# Editing a minibinder against DNA polymerase III subunit chi

The target was the chi subunit of bacterial DNA polymerase III.

Target sequence: MAEVDFYVLEGDPPPDPQQFVCRLLDTVHRRGGEVHVHVADEAAAHALDARLWSFSAGSFVPHRLVGMPGRAPVWIGWQPPAQPGEVLLNLADEVPHFFSGFRRVLELVPADPPGRDRARARYRFYRERGYPLRQHTFGGGA

Starting binder: MSRAERIKQRYVEEVRGKPEISPELKKIFKNAAGAIVQSKDPEAVVEKFKKDYGDYPNSELVVRILKKLVKDLQ

Predicted complex (target, then binder):
């Protein structure tokens, strides 16, 4: 059964979501983890790709967009992956139907009210189905 | 500009000037070179590049340049 971790962004100002995602991916990658990142669409995938190359001068996070040949520790896609995996990072608005093919699901709760409402719906989805849930709160500066 | 940044910039310019290296691989090199300058274990960055981008055309040339950068920073 997949384990679900919610990363709650808060504070004044709250952390920038894309910067936080890049640092989270860097952390998981340095710990030897492999991640599939699910985004809403192709434009979102290209935006994250660009940010990963520029978010920190001292970071090197190898990654590829789904459809590229070869292998990568981090894949970014907007469609169901061909294979189940270890870690899914969900950056789409809804819980993807393929989430249960992953041992761990990482969820993001942004600080804006519409984003929080959507995240509450995703949290409720997992809770109502009995998935193990953990919550981590991050605040303060950028 | 620090000595390390000047050395890095020299290699960034060398790679930029090689038409046989794809634009994608030039971007990846620039990121890896930046990480090497900041790293306490720059050889690990080189090994990560080899593992994850070794299938790119002319990646062996880029690995050699990354190794020269590491040596020059020592």
């Amino acid at each position: 059964m997949a384990e679900v971790d919610f990363y709650v962004l808060e504070g004044d100002p709250p952390p920038d979501p894309q910067q936080f995602v890049c640092r989270l991916l860097d952390t998981v990658h340095r710990r030897g983890g492999e991640v599939h990142v699910h985004v809403a669409d192709e434009a979102a995938a290209h935006a994250l790709d660009a940010r990963l190359w520029s978010f920190s001068a001292g970071s090197f996070v190898p990654h590829r967009l789904v459809g590229m040949p070869g292998r990568a520790p981090v894949w970014i896609g907007w469609q169901p992956p061909a294979q189940p995996g270890e870690v899914l990072l969900n950056l789409a608005d809804e819980v993807p139907h393929f989430f249960s093919g992953f041992r761990r699901v990482l969820e993001l709760v942004p600080a804006d009210p519409p984003g929080r409402d959507r995240a509450r719906a995703r949290y409720r989805f997992y809770r109502e189905r009995g998935y193990p849930l953990r919550q981590h709160t991050f605040g303060g500066g950028a | 500009m620090s000595r390390a940044e000047r050395i890095k910039q020299r290699y960034v310019e060398e790679v930029r000037g090689k038409p046989e290296i794809s634009p994608e691989l030039k971007k990846i090199f620039k990121n890896a070179a930046g990480a090497i300058v900041q790293s306490k274990d720059p050889e690990a960055v080189v090994e990560k590049f080899k593992k994850d981008y070794g299938d790119y055309p002319n990646s062996e040339l880029v690995v050699r340049i990354l190794k020269k950068l590491v040596k020059d920073l020592q």

All structures, and all gains, losses and neutral effects, were computational estimates rather than measurements.

## 1. I28V/A32E/K51L

Swapping in I28V/A32E/K51L left a far weaker predicted binder than the starting design, which remained the incumbent. In the binder's second helix, Ile28 had rested against target Trp53 and Phe60, and Ala32 against Phe60. Lys51, in its third helix, had only grazed target Arg71. The variant could not be placed reliably. Plausibly, valine covered less of the aromatic surface while glutamate put a charge against it.

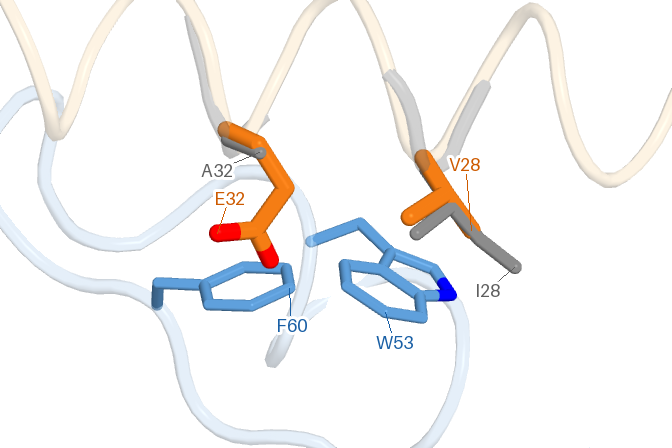
I28V/A32E laid onto the earlier pose beside target Trp53 and Phe60, with old side chains gray, new ones orange and target residues blue. Each close-up shows one of several predicted models, with close polar atoms joined by dashes; a bond that most other predictions lack is treated as absent in the text.

## 2. K48H/Y56T

K48H/Y56T was flagged for a large predicted affinity loss. Binder Lys48 had hydrogen-bonded to target His29 and lain against both His29 and Phe60, whereas binder Tyr56, in a loop, had only brushed target Arg64 and Met68. No dependable complex emerged. Histidine may have lacked lysine's useful combination of a long aliphatic stem and a polar tip.

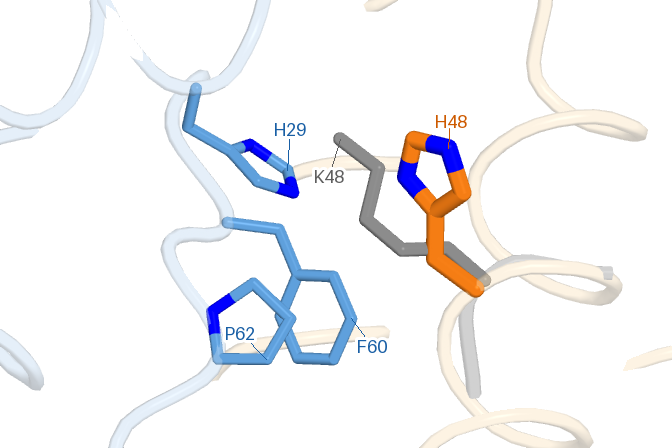
K48H with target His29, Phe60 and Pro62.

## 3. I28V/Q38H/Y53F

Carrying I28V/Q38H/Y53F, the binder was predicted to bind far worse than the incumbent. Binder Tyr53 had nestled among target Trp53, Phe60 and Pro62 and hydrogen-bonded to the backbone of His63. Phenylalanine kept the ring but lacked the hydroxyl for that bond. The binder also lost Ile28, as well as Gln38 beside target Ala57 and Gly58, and its uncertain placement left the cause open.

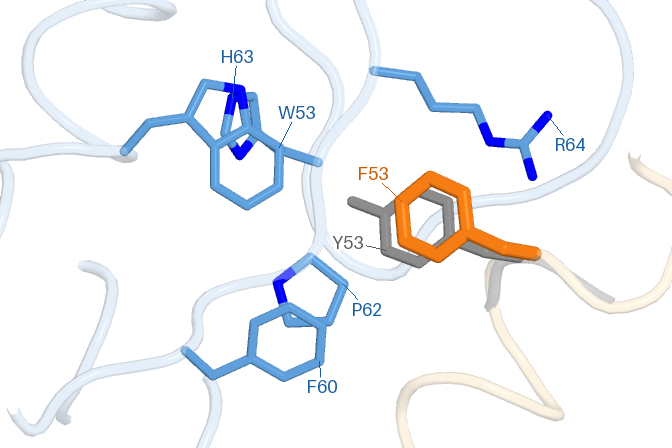
Y53F laid onto the earlier pose, with target Trp53, Phe60, Pro62 and His63.

## 4. A32R/V45K/Y53R

Introducing A32R/V45K/Y53R made the binder much weaker in prediction. All three original residues had touched target Phe60. Their replacements were long and positively charged, probably a poor lining for the hydrophobic pocket around that ring, although no trustworthy complex was available to show it.

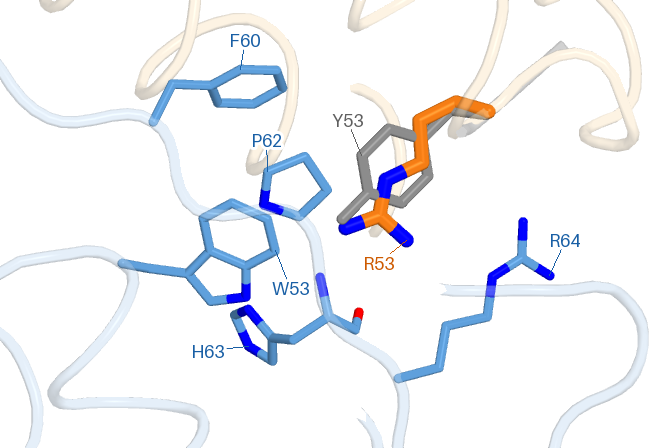
Y53R overlaid on the earlier pose, with target Trp53, Phe60, Pro62 and Arg64.

## 5. K27R/N31S/Q38K

The flag on K27R/N31S/Q38K was a predicted affinity gain. Binder Lys27 had leaned on target Trp53, but Arg27 found no lasting partner. Binder Ser31 stayed against Trp53 while losing the hydrogen bonds that Asn31 had made to the target backbone at Trp53 and Ser59. Binder Lys38 touched target Gly58, where Gln38 had also reached Ala57.

These losses of contact did not explain the improvement. The variant became the incumbent, and all three edits were carried forward.

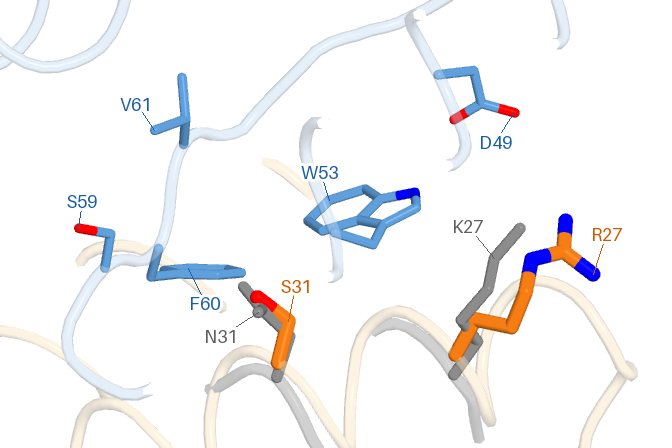
N31S/K27R with target Asp49, Trp53, Ser59 and Phe60.

## 6. I28E/K38P/K48L

With I28E/K38P/K48L, the binder was expected to bind far worse than the new incumbent. No reliable arrangement was found, and each edit had a plausible cost. Glutamate brought charge toward target Trp53 and Phe60, proline could have distorted the binder helix near target Gly58, and leucine could not hydrogen-bond to target His29.

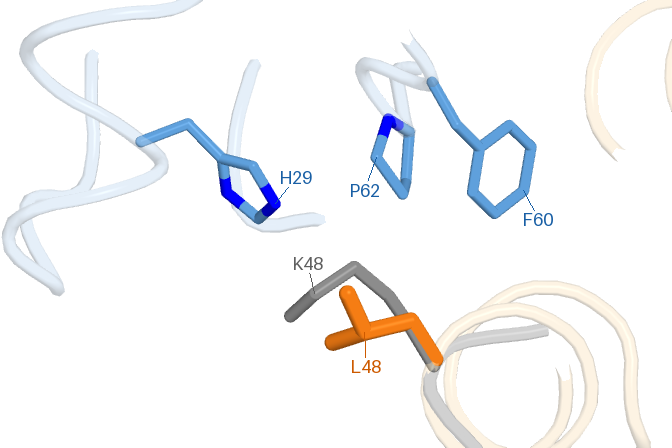
K48L laid onto the earlier pose, with target His29, Phe60 and Pro62.

## 7. G34S/V45L

Swapping in G34S/V45L gave a much weaker modelled binder. Binder Leu45 met target Phe60 as Val45 had. Binder Ser34 skimmed target Ala57, where Gly34 had skimmed both Ala57 and Gly58. Such similar contacts did not account for so large a drop, though the longer leucine may have fitted less well beside the ring.

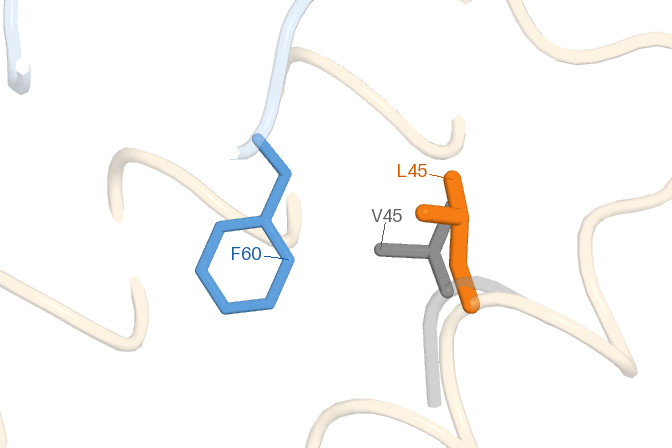
V45L with target Phe60.

## 8. E24H/Y53N

E24H/Y53N drew a flag for a large computed affinity loss. Binder Glu24 had made only glancing contact with target Met68, while binder Tyr53 had been central. Asparagine was probably too short and polar to cover target Trp53, Phe60 and Pro62 and still reach the His63 backbone. The variant gave no credible complex in which to check this.

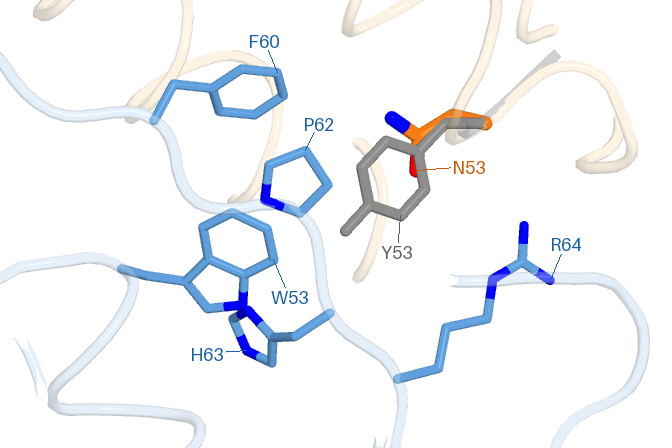
Y53N overlaid on the earlier pose, with target Trp53, Phe60, Pro62 and His63.

## 9. I28V/S31G/A32V

Carrying I28V/S31G/A32V, the binder bound far worse than the incumbent in the predictions. Its Val28 still reached target Trp53 but no longer Phe60, and its Gly31 kept only a trace of serine's contact with Trp53. The larger Val32 touched both target rings, where alanine had touched only Phe60.

Elsewhere, binder Glu24, Ala35 and Ser39 gained contacts with target Met68, Ser59 and Gly58, respectively, while binder Lys38, Lys48 and Phe49 lost their packing against Gly58, His29 and Phe60. Gains at the rim apparently could not repay a looser fit at the centre.

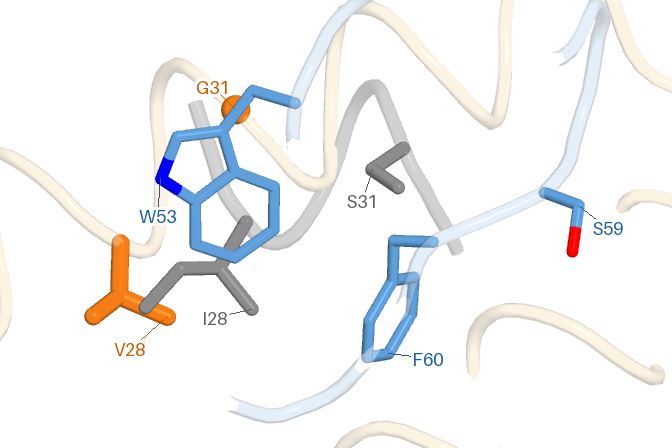
I28V/S31G with target Trp53, Ser59 and Phe60.

## 10. K38P/K48L/K51E

Putting in K38P/K48L/K51E left the binder far weaker by computation, with no well-defined placement. Binder Lys51 had sat near the likewise positive target Arg71, so glutamate might have turned repulsion into attraction. Any such benefit was presumably outweighed by a proline in the helix and by the loss of the hydrogen bond from binder Lys48 to target His29.

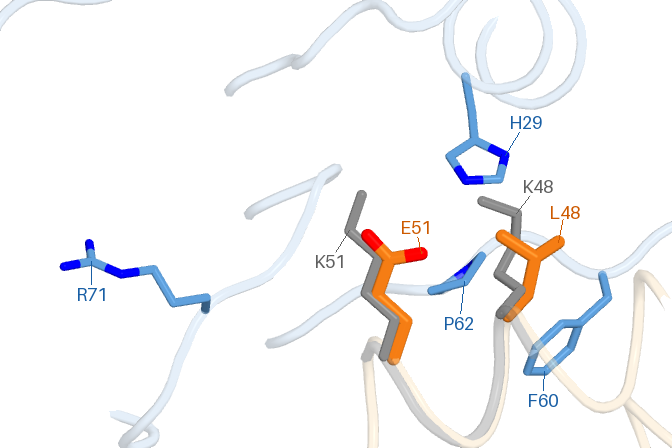
K48L/K51E with target His29, Phe60, Pro62 and Arg71.

## 11. S31E/V45L/Y53F

S31E/V45L/Y53F was flagged for a steep fall in predicted affinity. The edits put a charge where serine had met target Trp53, enlarged a neighbour of target Phe60, and removed the hydroxyl that had reached target His63. The bound geometry was uncertain. Both V45L and Y53F had now recurred in poor variants, though never alone.

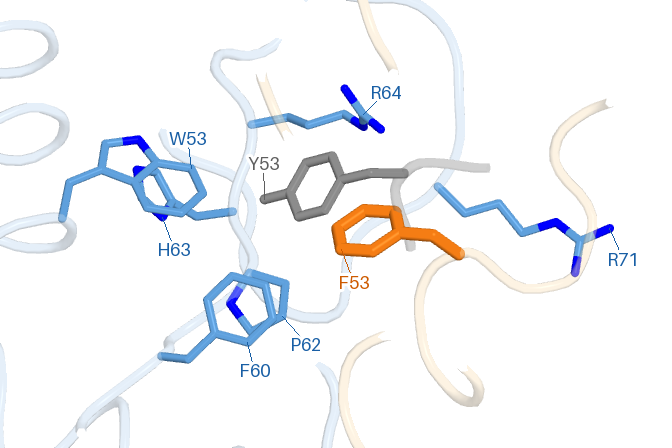
Y53F with target Trp53, Phe60, Pro62 and His63.

## 12. E24L/G34A/K38R

Bearing E24L/G34A/K38R, the binder was modelled as binding much worse than the incumbent. Its Glu24 had lightly touched target Met68, its Gly34 had brushed target Ala57 and Gly58, and its Lys38 had rested on Gly58. These modest contacts did not explain why the variant lacked a convincing binding mode. Even edits confined to the rim could be costly.

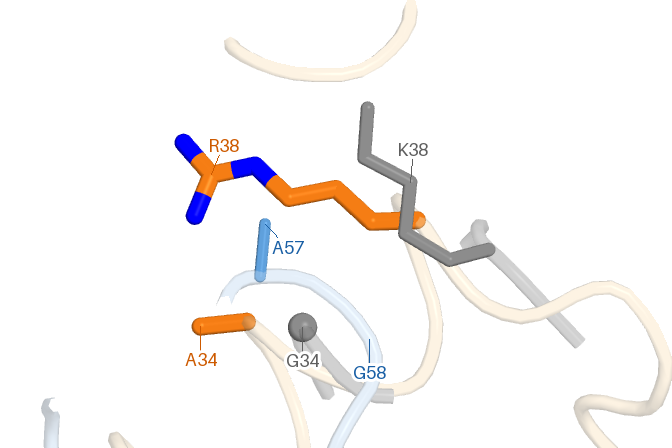
K38R/G34A with target Ala57 and Gly58.

## 13. I28V/A32V/Y56A

Swapping in I28V/A32V/Y56A produced a far weaker predicted binder, whose position on the target was unresolved. As in variant 9, binder position 28 shrank while position 32 grew, suggesting that target Phe60 needed a particular shape around it as well as hydrophobicity. The removal of binder Tyr56, near target Arg64 and Met68, could also have contributed.

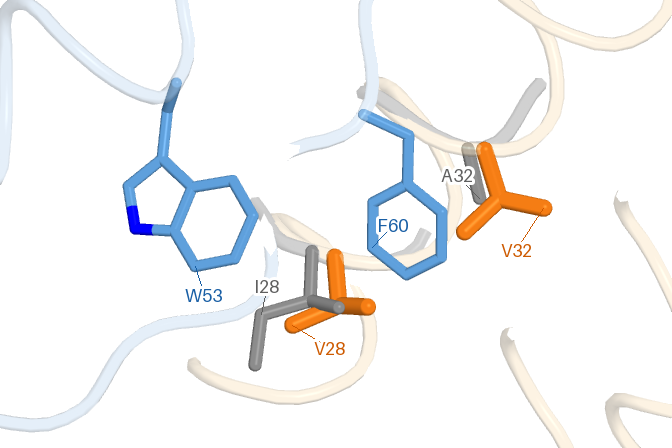
I28V/A32V with target Trp53 and Phe60.

## 14. I28Q/F49L/K51L

The flag on I28Q/F49L/K51L was a large expected affinity loss. Binder Ile28 and Phe49 had both bordered target Phe60, and now one became polar and the other smaller. No reliable complex resulted. Removing the positive charge near target Arg71 was insufficient, perhaps because the hydrophobic pocket mattered more.

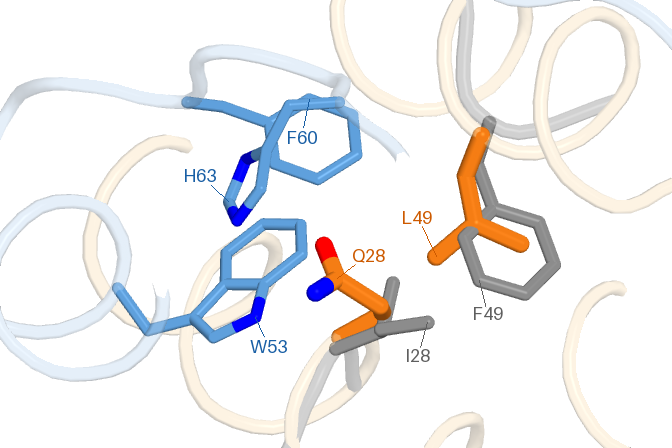
I28Q/F49L laid onto the earlier pose, with target Trp53, Phe60 and His63.

## 15. A35V/D52F/Y56F

Carrying A35V/D52F/Y56F, the binder was predicted to bind about as well as the incumbent. Binder Asp52 had contacted target Pro62 and Pro73 and formed a salt bridge with Arg71. Phe52 gave up that bridge but spread across target Pro62, Arg71, Ala72 and Pro73, keeping its backbone hydrogen bond to Arg64.

Binder Val35 pressed on target Gly58, Ser59 and Phe60, which alanine had only grazed, while binder Lys38 lost Gly58 and binder Phe56 stayed marginal. Gains and losses may have cancelled, and the edits were not kept.

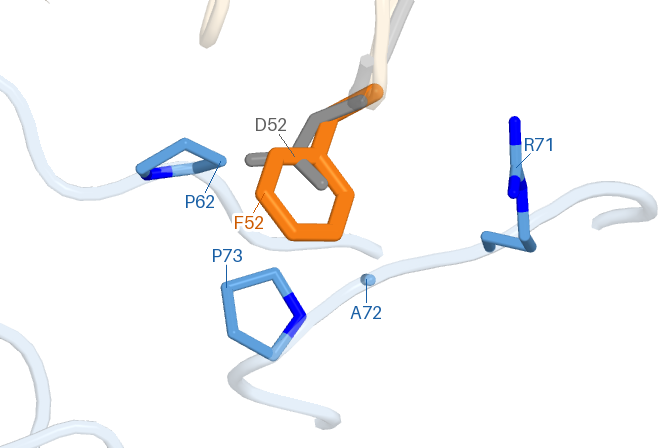
D52F with target Pro62, Arg71, Ala72 and Pro73.

## 16. S31F/F49L/D52Q

Introducing S31F/F49L/D52Q greatly weakened predicted binding, and the binder shifted on the target. Despite its size, binder Phe31 scarcely reached target Trp53, and Leu49 lost phenylalanine's hold on target Phe60. Binder Gln52 touched target Phe60 and Pro62 and kept the backbone bond to Arg64, but lost Pro73 and the Arg71 salt bridge. Binder Lys38 and Lys48 also parted from target Gly58 and His29, respectively, so the disruption extended beyond the edited sites.

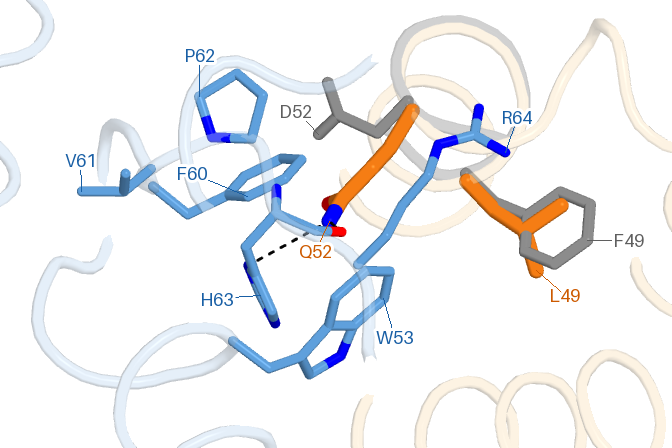
D52Q/F49L with the old binder laid onto the new pose, beside target Phe60, Pro62 and Arg64.

## 17. G34S/D52Y

G34S/D52Y was flagged for a large predicted affinity gain and became the incumbent. Binder Tyr52 exchanged aspartate's salt bridge for broad contact with target Pro62, Arg71, Ala72 and Pro73, retaining the backbone bond to Arg64. Proline rings and an arginine side chain offered natural partners for an aromatic face. Binder Ser34 settled against target Ala57, which glycine had only brushed.

Elsewhere, binder Ser31 gained contact with target Phe60 and a hydrogen bond to the Trp53 backbone, and binder Lys48 gained one to the Phe60 backbone. The whole interface may have seated better. Neither edit earned sole credit: G34S had appeared in the much poorer variant 7, and phenylalanine had made the same contacts as tyrosine in the neutral variant 15.

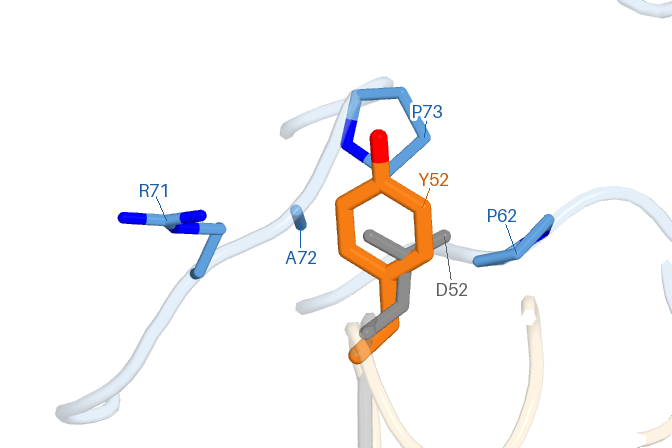
D52Y with target Pro62, Arg71, Ala72 and Pro73.

## 18. A32L/A35S

With A32L/A35S, the binder was expected to bind worse than the incumbent, and the edits were dropped. Binder Ser35 preserved alanine's main-chain hydrogen bond with target Ala57. Binder Leu32 still touched target Phe60, but binder Ser31, Val45 and Phe49 all lost that ring. The bulkier leucine may have held it away from the rest of its pocket.

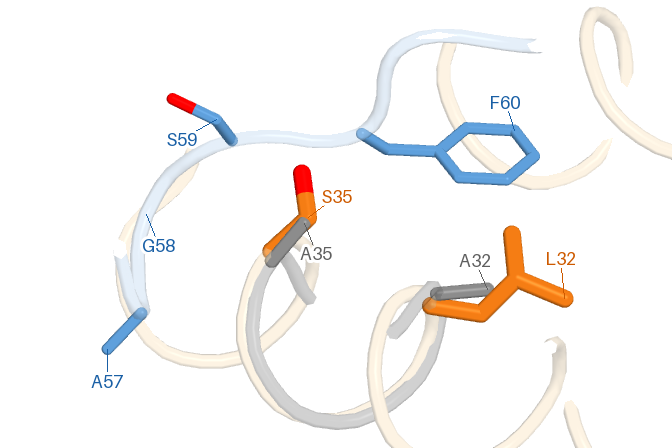
A35S/A32L with target Ala57, Gly58, Ser59 and Phe60.

## The resulting design

The best design was variant 17, which differed from the start by K27R/N31S/G34S/Q38K/D52Y. It was predicted to bind far better than the starting binder, through a confidently modelled interface.

Final binder: MSRAERIKQRYVEEVRGKPEISPELKRIFKSAASAIVKSKDPEAVVEKFKKYYGDYPNSELVVRILKKLVKDLQ

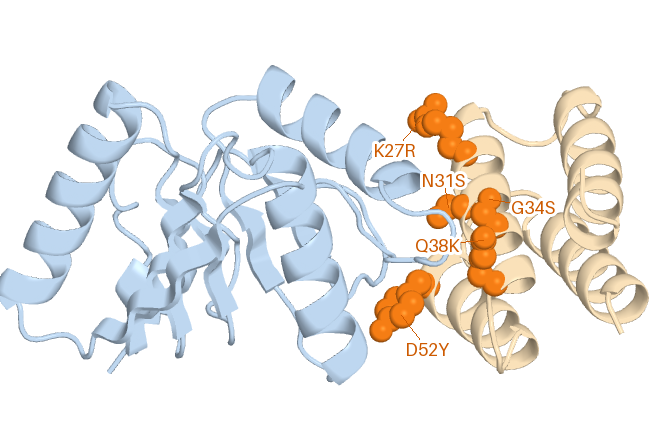
The whole final complex, with the target pale blue, the binder pale orange and side chains that differ from the start as orange spheres.

## What the target wanted from a binder

The predictions favored a closely fitted hydrophobic pocket around target Phe60, built from binder Ile28, a small Ala32, Val45, Phe49 and Tyr53, with Ile28 and Tyr53 also covering target Trp53. Around it they favored side chains that combined packing with hydrogen bonding: binder Tyr53 to the backbone of target His63, Lys48 to target His29 and the Phe60 backbone, and a compact Ser31 to the backbone of target Trp53.

At the edges, the favored combination was binder Tyr52 against target Pro62 and the Arg71 to Pro73 loop, together with binder Ser34 against target Ala57. Binder Ala35 and Lys38 also held the target's Ala57 loop, and binder Asp55, never edited, formed a salt bridge with target Arg64.

The predictions disfavored variants that charged or resized the pocket lining, replaced binder Lys48 or Tyr53, or put proline in the second helix. Because edits always came in groups, these preferences applied more firmly to combinations than to any single residue.